User: The target is the immunity protein Imm1 from Bacillota.

Target sequence: MLMHVVSNQGEFDCRSKDEIETIIRQSTQIPYDDIWLSGEYEYPCLTITLNGADACLHYFLNGDGDFWQSVGTCERVVSFVSGNGAPDFTPENAVITLDQAIQCMRLFFDTLQRPDCIAWRSM

Starting nanobody: EVQLVESGGGLVQPGRSLTLSCAASGFPIILWDAGWYRQAPGKQRELVAAIRYNVLTYADSVKGRFTISRDNAKNSIYLQMNSLRPEDTALYYCAAYHLRRKTWYWGQGTQVTVSS

The predicted pose of the binder on its target:
């Protein structure tokens, strides 16, 4: 499968999960990232917002407002920087680990389905 | 083609209310950092209110008076402006950032004038 990836590092057409994992891990070493993943079409898409090793994920089934946010395992508050001039993003109970985010990416690459390795909140 | 169209501006007396509307076309506004910005004559454009997913952000000067909201079915965002002051006089812009395209989209602006 060819997956389109948009990151603060650049835009990539990736043919393997390992390429995408490398991009995600590299993005933990820059001040912030907001990563878009989609297959042949714009939807479904998975987004990964990073602040270091902290992640917040969204899965968008379509362009009609059907989407889900990751559910975290604690009440820790993490502010995700918006490098585009928008206000910083501080979601409630939505932070997951880097390893969980990568596992979600790998499942999304294989299936384009909402990954079942974490809990999700319908939005 | 992406478009954002504001409406609802006007001349109002201090203490009154206005509702601004922004209709988006060409993309689902829910996916992005969207919000309201304003620019008064001789000043820099400033954030008024923003919405990203379920997170709302307000400038300190409007907290408790203004409310941003979204209607996904109408692909629109709104700004409810209560207890308006002369200092709120400005050209109000709807704006959204498209993550995949890494591009800001701006409306034409709608004028709000608060004077007696």
């Amino acid at each position: 499968m060819l997956m389109h990836v948009v990151s603060n590092q650049g835009e990539f057409d990736c043919r393997s999960k390992d390429e995408i994992e490398t991009i995600i891990r590299q993005s933990t070493q820059i001040p912030y990232d907001d990563i878009w993943l989609s297959g042949e079409y714009e939807y479904p898409c998975l987004t990964i917002t990073l602040n270091g090793a902290d992640a917040c994920l969204h899965y968008f089934l379509n362009g009609d407002g059907d989407f889900w946010q990751s559910v975290g395992t604690c009440e820790r508050v993490v502010s995700f920087v918006s490098g585009n001039g928008a206000p910083d993003f501080t979601p409630e109970n939505a932070v997951i680990t880097l390893d969980q985010a990568i596992q979600c990416m790998r499942l999304f690459f294989d299936t384009l389905q909402r990954p079942d390795c974490i809990a999700w909140r319908s939005m | 083609e992406v478009q954002l169209v504001e409406s609802g501006g006007g001349l109002v007396q201090p203490g009154r209310s206005l509702t601004l509307s922004c209709a988006a076309s060409g993309f689902p506004i829910i996916l992005w950092d969207a919000g309201w910005y304003r620019q008064a004559p001789g000043k820099q454009r400033e954030l008024v209110a923003a919405i990203r997913y379920n997170v709302l952000t307000y400038a300190d000067s409007v907290k408790g008076r203004f409310t941003i909201s979204r209607d996904n079915a109408k692909n629109s965002i709104y700004l409810q402006m209560n207890s308006l002051r002369p200092e709120d006089t400005a050209l109000y812009y709807c704006a959204a950032y498209h993550l995949r395209r890494k591009t800001w989209y701006w409306g034409q602006g709608t004028q709000v004038t608060v004077s007696s």

Every structure here, and every gain, loss or lack of change, is computed rather than measured.

The first candidate is N54D in CDR2, where the binder's Asn54 rests against the target's Met123. How does it fare?

Reply: It ranks better and becomes the parent, the design that further swaps build on. Asp54 keeps the Met123 contact and adds a salt bridge to the target's Arg121. The gain probably comes from adding a complementary charge with little change in shape.

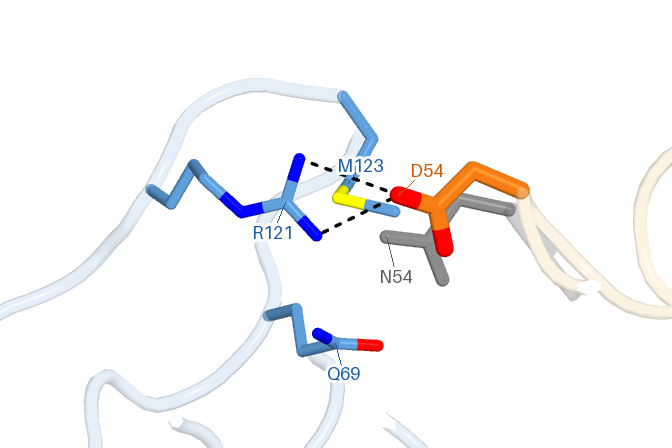
N54D beside target Gln69, Arg121 and Met123, with the old side chain gray, the new one orange and target residues blue. Only one of the repeated predictions is pictured each time, with dashes for its possible hydrogen bonds; the text follows the consensus of the predictions, so the two can differ.

User: Arg52 in CDR2 forms a salt bridge with target Asp34, hydrogen-bonds to Ser82 and touches Phe89. What does R52D do?

Reply: Computed binding goes down sharply, and the parent stays. The candidate cannot be placed reliably on the target. Reversing the charge likely turns attraction to Asp34 into repulsion.

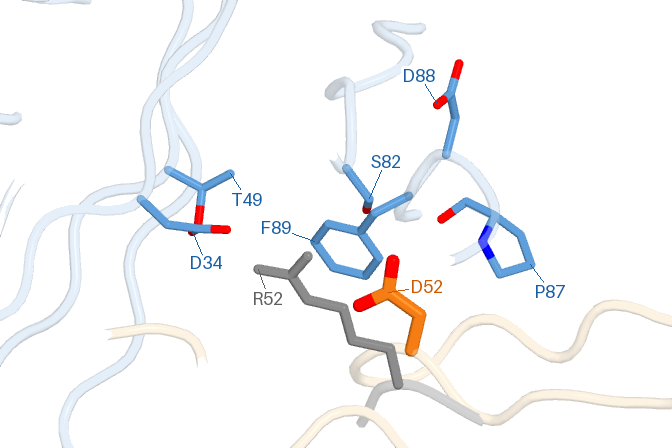
R52D overlaid on the parent's pose, near target Asp34, Ser82 and Phe89.

User: What about Y53S? That CDR2 tyrosine lies against the target's His58, Phe60, Phe67 and Phe89.

Reply: The swap is predicted to improve binding and is carried forward. Ser53 hydrogen-bonds to target His58 and Gln69 and still touches Phe89. Binder Trp32 also picks up target Asp34 and Thr47, and binder Arg70 meets Phe67. A small hydroxyl may suit the polar groups here while letting neighboring residues settle closer.

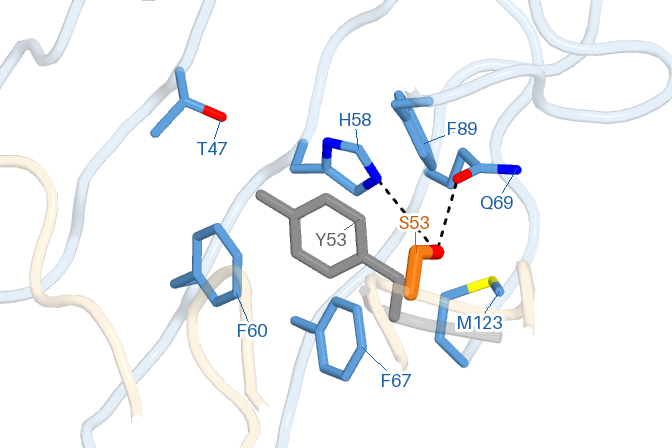
Y53S among target His58, Phe60, Phe67, Gln69 and Phe89.

User: Binder Asp54 now pairs with target Arg121 and touches Met123. How does D54Q compare?

Reply: It ranks far worse, so Asp54 stays. Gln54 retains Met123 but has no salt bridge, and several CDR1 contacts shift. Losing the negative charge beside Arg121 is the likeliest cause.

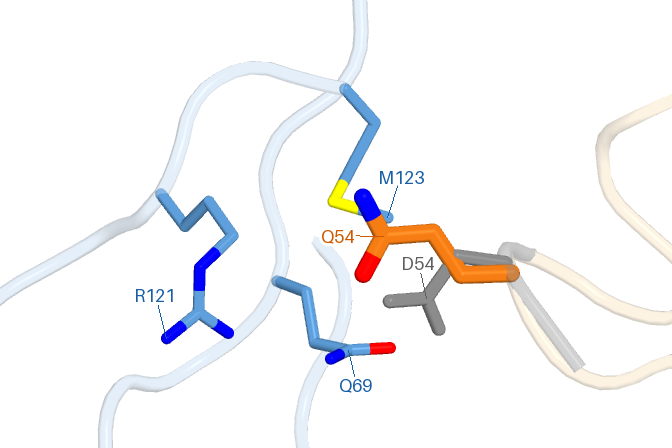
D54Q with target Gln69, Arg121 and Met123.

User: In CDR3, Arg100 leans on target Trp36 and makes a salt bridge with Glu42. What happens with R100F?

Reply: This swap is expected to hurt and is not kept. Phe100 sits against target Val6 and Trp36, but that nonpolar contact apparently falls short of replacing what arginine offers, including the charge pair.

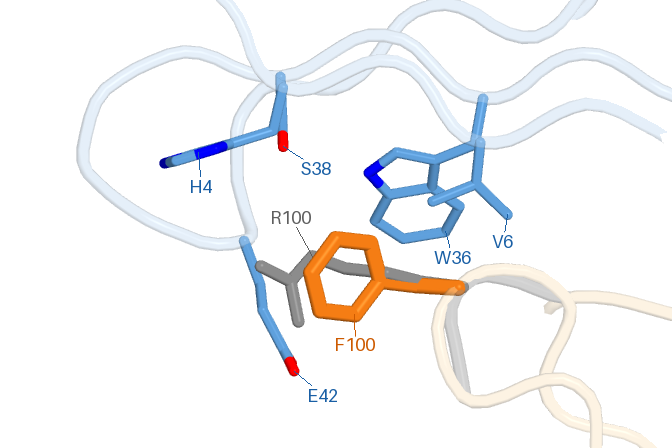
R100F near target Val6, Trp36 and Glu42.

User: And P28L, at the CDR1 proline that touches target Gly63?

Reply: It is predicted to be very harmful, leaving the parent unchanged. No dependable bound arrangement emerges, so new contacts are unknown. Leucine may be too bulky this close to the target's loop.

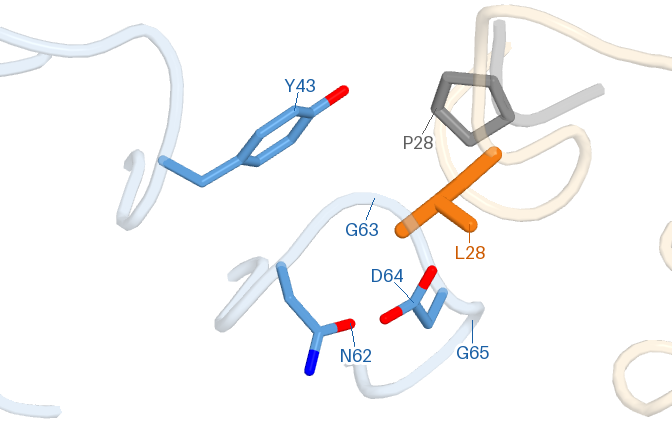
P28L overlaid on the parent's pose, beside target Tyr43, Gly63 and Gly65.

User: D54M puts methionine where the binder's aspartate meets target Arg121 and Met123. What is the result?

Reply: Computed binding falls steeply, and the swap is dropped. Met54 touches Met123 but cannot form a salt bridge with Arg121, and CDR1 contacts shift much as with glutamine. Asparagine, glutamine and methionine all trail aspartate, which points to charge as the useful feature.

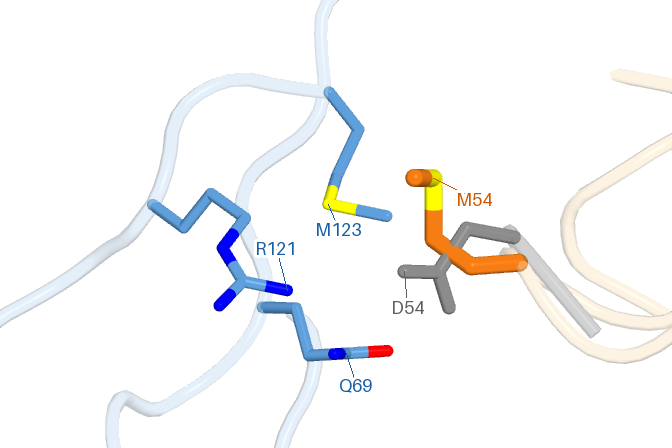
D54M next to target Gln69, Arg121 and Met123.

User: Ile30 in CDR1 contacts target Gly65 and Phe67. How does I30L rank?

Reply: About level with the parent, which keeps Ile30. Leu30 only grazes target Phe60 and Phe67, while binder Asp54 gains contact with Arg121 and binder Arg70 leaves Phe67. A nonpolar side chain of the same size seems acceptable here.

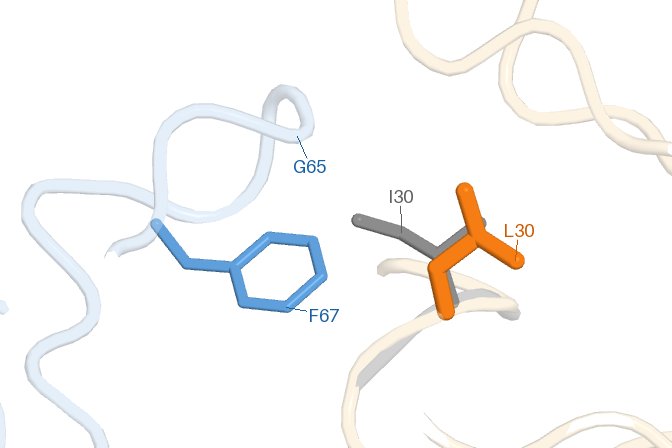
I30L beside target Gly65 and Phe67.

User: What if that same isoleucine, against target Gly65 and Phe67, is swapped as I30R?

Reply: That is predicted to impair binding severely, so it is set aside. Arg30 touches both residues and even hydrogen-bonds to the Gly65 backbone. However, amid other shifts, binder Leu31 loses target Trp36, and binder Trp32 loses Asp34 and Thr47. The long, charged side chain may unsettle the rest of CDR1.

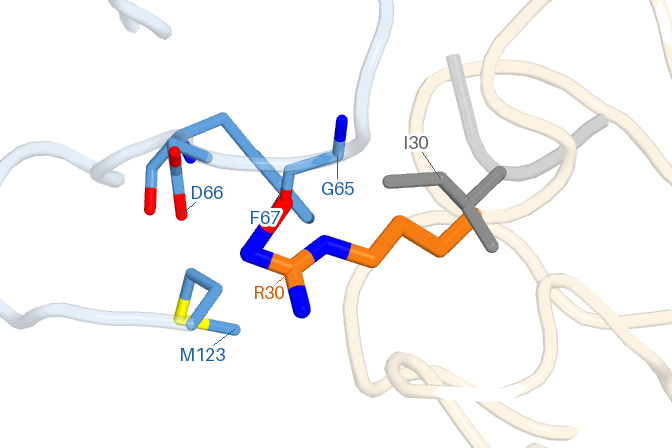
I30R with target Gly65, Asp66, Phe67 and Met123.

User: Trp32 in CDR1 lies against target Asp34, Thr47 and Phe60. What does W32Y give?

Reply: A candidate that ranks far below the parent and is not adopted. Its placement on the target is uncertain, so contacts cannot explain the drop. Simply keeping an aromatic ring appears insufficient.

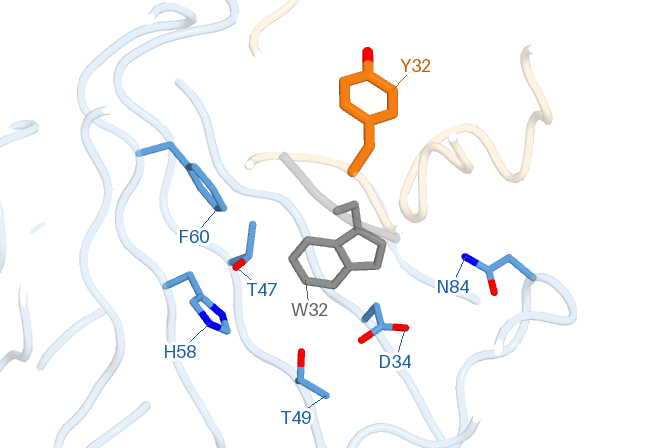
W32Y overlaid on the parent's pose, near target Asp34, Thr47 and Phe60.

User: Next along the binder, Asp33 hydrogen-bonds to target Asn84 and touches Ala86. How about D33S?

Reply: It is expected to hurt badly, and Asp33 remains. Ser33 merely brushes target Ala86 and Pro87, without the Asn84 bond, and binder Trp32 and Arg70 lose contacts too. The cost may reflect this wider loosening more than any single bond.

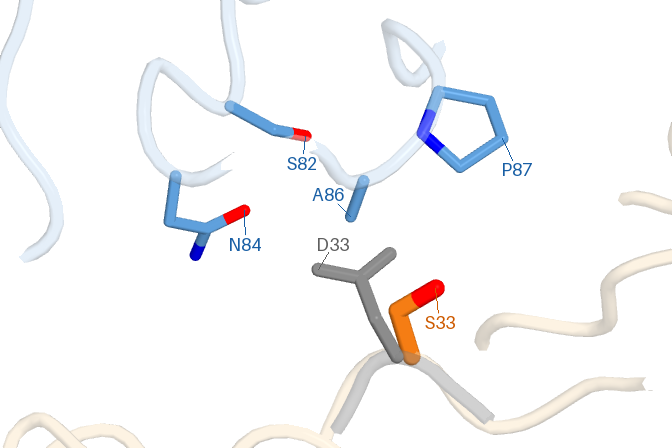
D33S beside target Asn84, Ala86 and Pro87.

User: Trp104 in CDR3 hydrogen-bonds to the backbone of target Asn84 and rests on Asn84 and Ala86. What follows from W104Q?

Reply: A large drop in computed binding, so the parent stands. There is no trustworthy model of this complex. Glutamine can donate a hydrogen bond, but it presumably cannot replace the broad ring lying on that target loop.

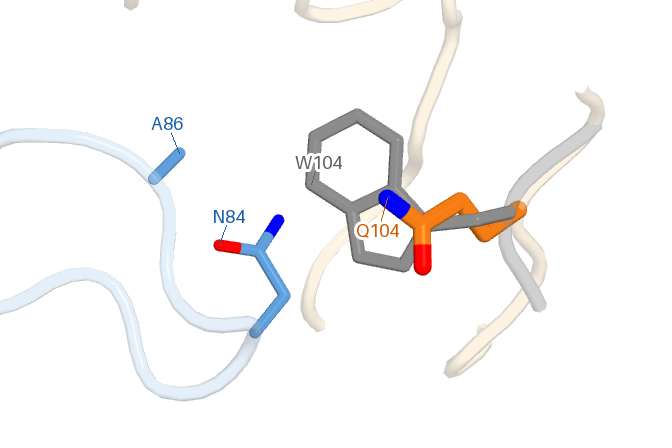
W104Q overlaid on the parent's pose, with target Asn84 and Ala86.

User: Back at binder Pro28, which touches target Gly63, what does P28S do?

Reply: It is predicted to be harmless but brings no clear gain, and proline stays. Ser28 still meets Gly63. Among shifts elsewhere, binder His98 gains a hydrogen bond to target Glu42. Taken with the leucine result, this suggests that small size matters more than proline's ring.

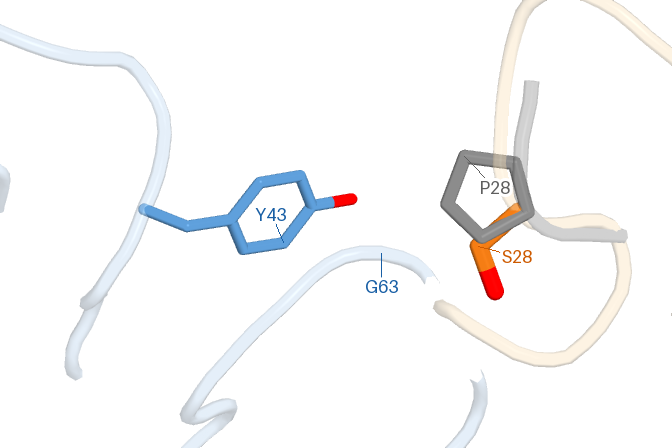
P28S near target Tyr43 and Gly63.

User: R100N replaces the binder arginine that contacts target Trp36 and pairs with Glu42. Where does it land?

Reply: It ranks much worse and is discarded. No reliable pose is found. Asparagine has neither arginine's charge nor phenylalanine's broad surface for meeting Trp36, which may explain why it costs more than R100F.

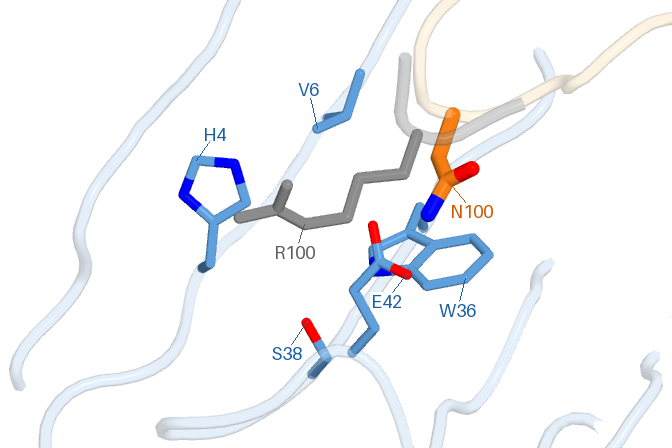
R100N overlaid on the parent's pose, beside target Val6, Trp36 and Glu42.

User: What about W32L, at the binder tryptophan touching target Asp34, Thr47 and Phe60?

Reply: Leucine is predicted to be strongly harmful, so the parent is unchanged. As with tyrosine, the bound arrangement is unresolved. Leucine may fit this partly polar patch poorly, but there are no contacts to confirm that.

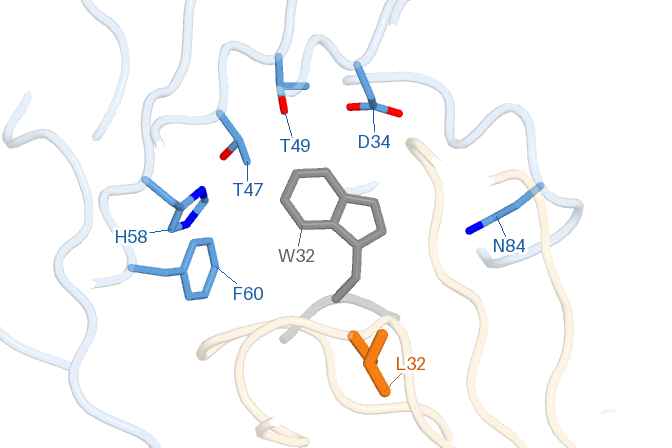
W32L overlaid on the parent's pose, with target Asp34, Thr47 and Phe60.

User: And W32S, replacing the same tryptophan against target Asp34, Thr47 and Phe60?

Reply: Computed binding goes up, and this candidate becomes the parent. Ser32 itself makes no lasting target contact. Instead, binder Ile30 reaches target Phe60, binder Leu31 meets Tyr43, and binder Arg52 hydrogen-bonds to the target's Tyr32. Binder Asp33 loses its bond to Asn84, and binder Arg70 lets go of Phe67 and Met123. Perhaps a very small residue lets its neighbors settle in a way that tyrosine and leucine do not.

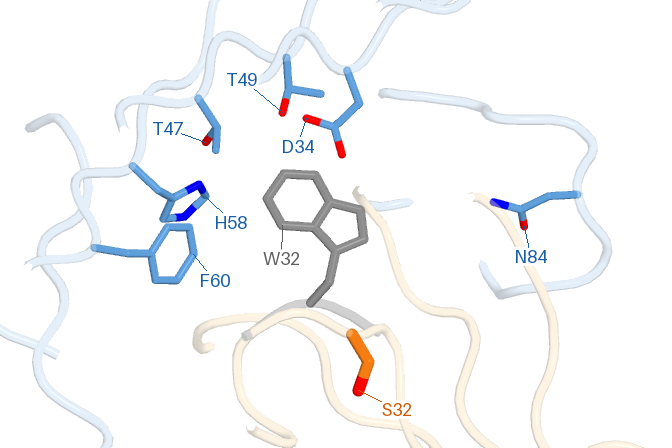
W32S near target Asp34, Thr47, Phe60 and Asn84.

User: Ser53 in CDR2 hydrogen-bonds to target His58 and Gln69 and touches Phe89. How does S53V fare?

Reply: It is predicted to impair binding greatly, so serine stays. Val53 contacts target His58, Phe67 and Phe89 but makes neither hydrogen bond. Binder Ile30 also loses target Phe60 and Gly65, and binder Leu31 loses Tyr43. Since tyrosine too ranks below serine, the site seems to favor a side chain that is both small and polar.

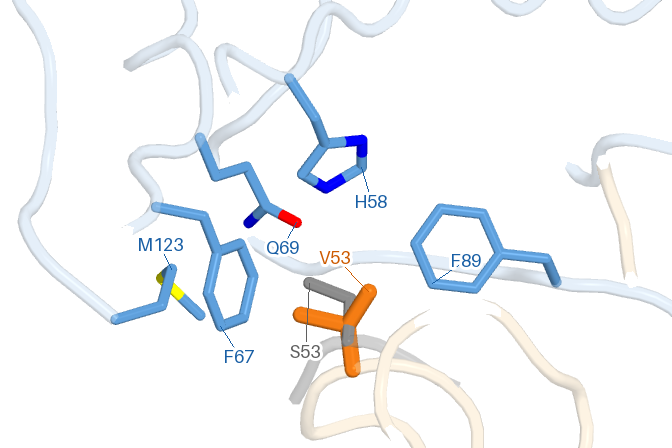
S53V among target His58, Phe67, Gln69 and Phe89.

User: Which design ranks best overall?

Reply: The one carrying W32S, Y53S and N54D. It ranks far better than the start, and its interface is predicted with confidence.

Its sequence: EVQLVESGGGLVQPGRSLTLSCAASGFPIILSDAGWYRQAPGKQRELVAAIRSDVLTYADSVKGRFTISRDNAKNSIYLQMNSLRPEDTALYYCAAYHLRRKTWYWGQGTQVTVSS

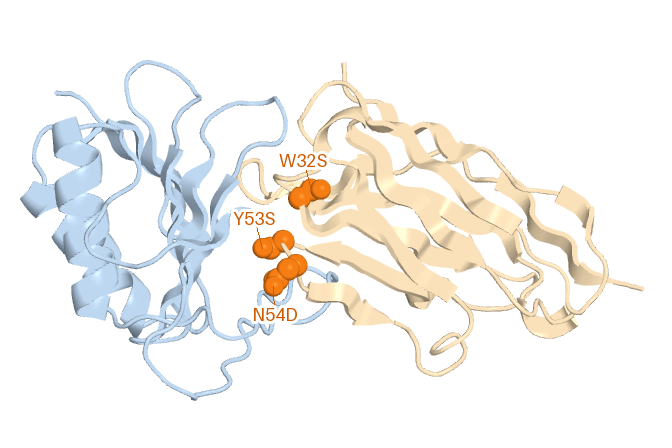
The whole final complex, with the target pale blue, the binder pale orange and the side chains that differ from the start as orange spheres.

User: What does this target want from a binder?

Reply: The predictions favor matched charges in CDR2, with binder Arg52 facing target Asp34 and binder Asp54 facing target Arg121. Between them, they favor a small hydroxyl at position 53 that can hydrogen-bond to target His58 and Gln69.

In CDR1, they favor a compact proline or serine at 28, a nonpolar isoleucine or leucine at 30, serine at 32 and aspartate at 33. In CDR3, they favor Trp104 along the target loop from Asn84 to Ala86, and Arg100 against target Trp36, although its salt bridge to Glu42 is absent from the final model. Binder Leu47, Ala50 and Thr57 also gather around target Pro87, but no swap tests them.

The changes expected to hurt are reversing the charge at binder position 52, removing it at 33, 54 or 100, and putting leucine at 28, arginine at 30, tyrosine or leucine at 32, valine at 53 or glutamine at 104. Larger side chains are not automatically better: at both 32 and 53, serine ranks above an aromatic residue that touches more of the target.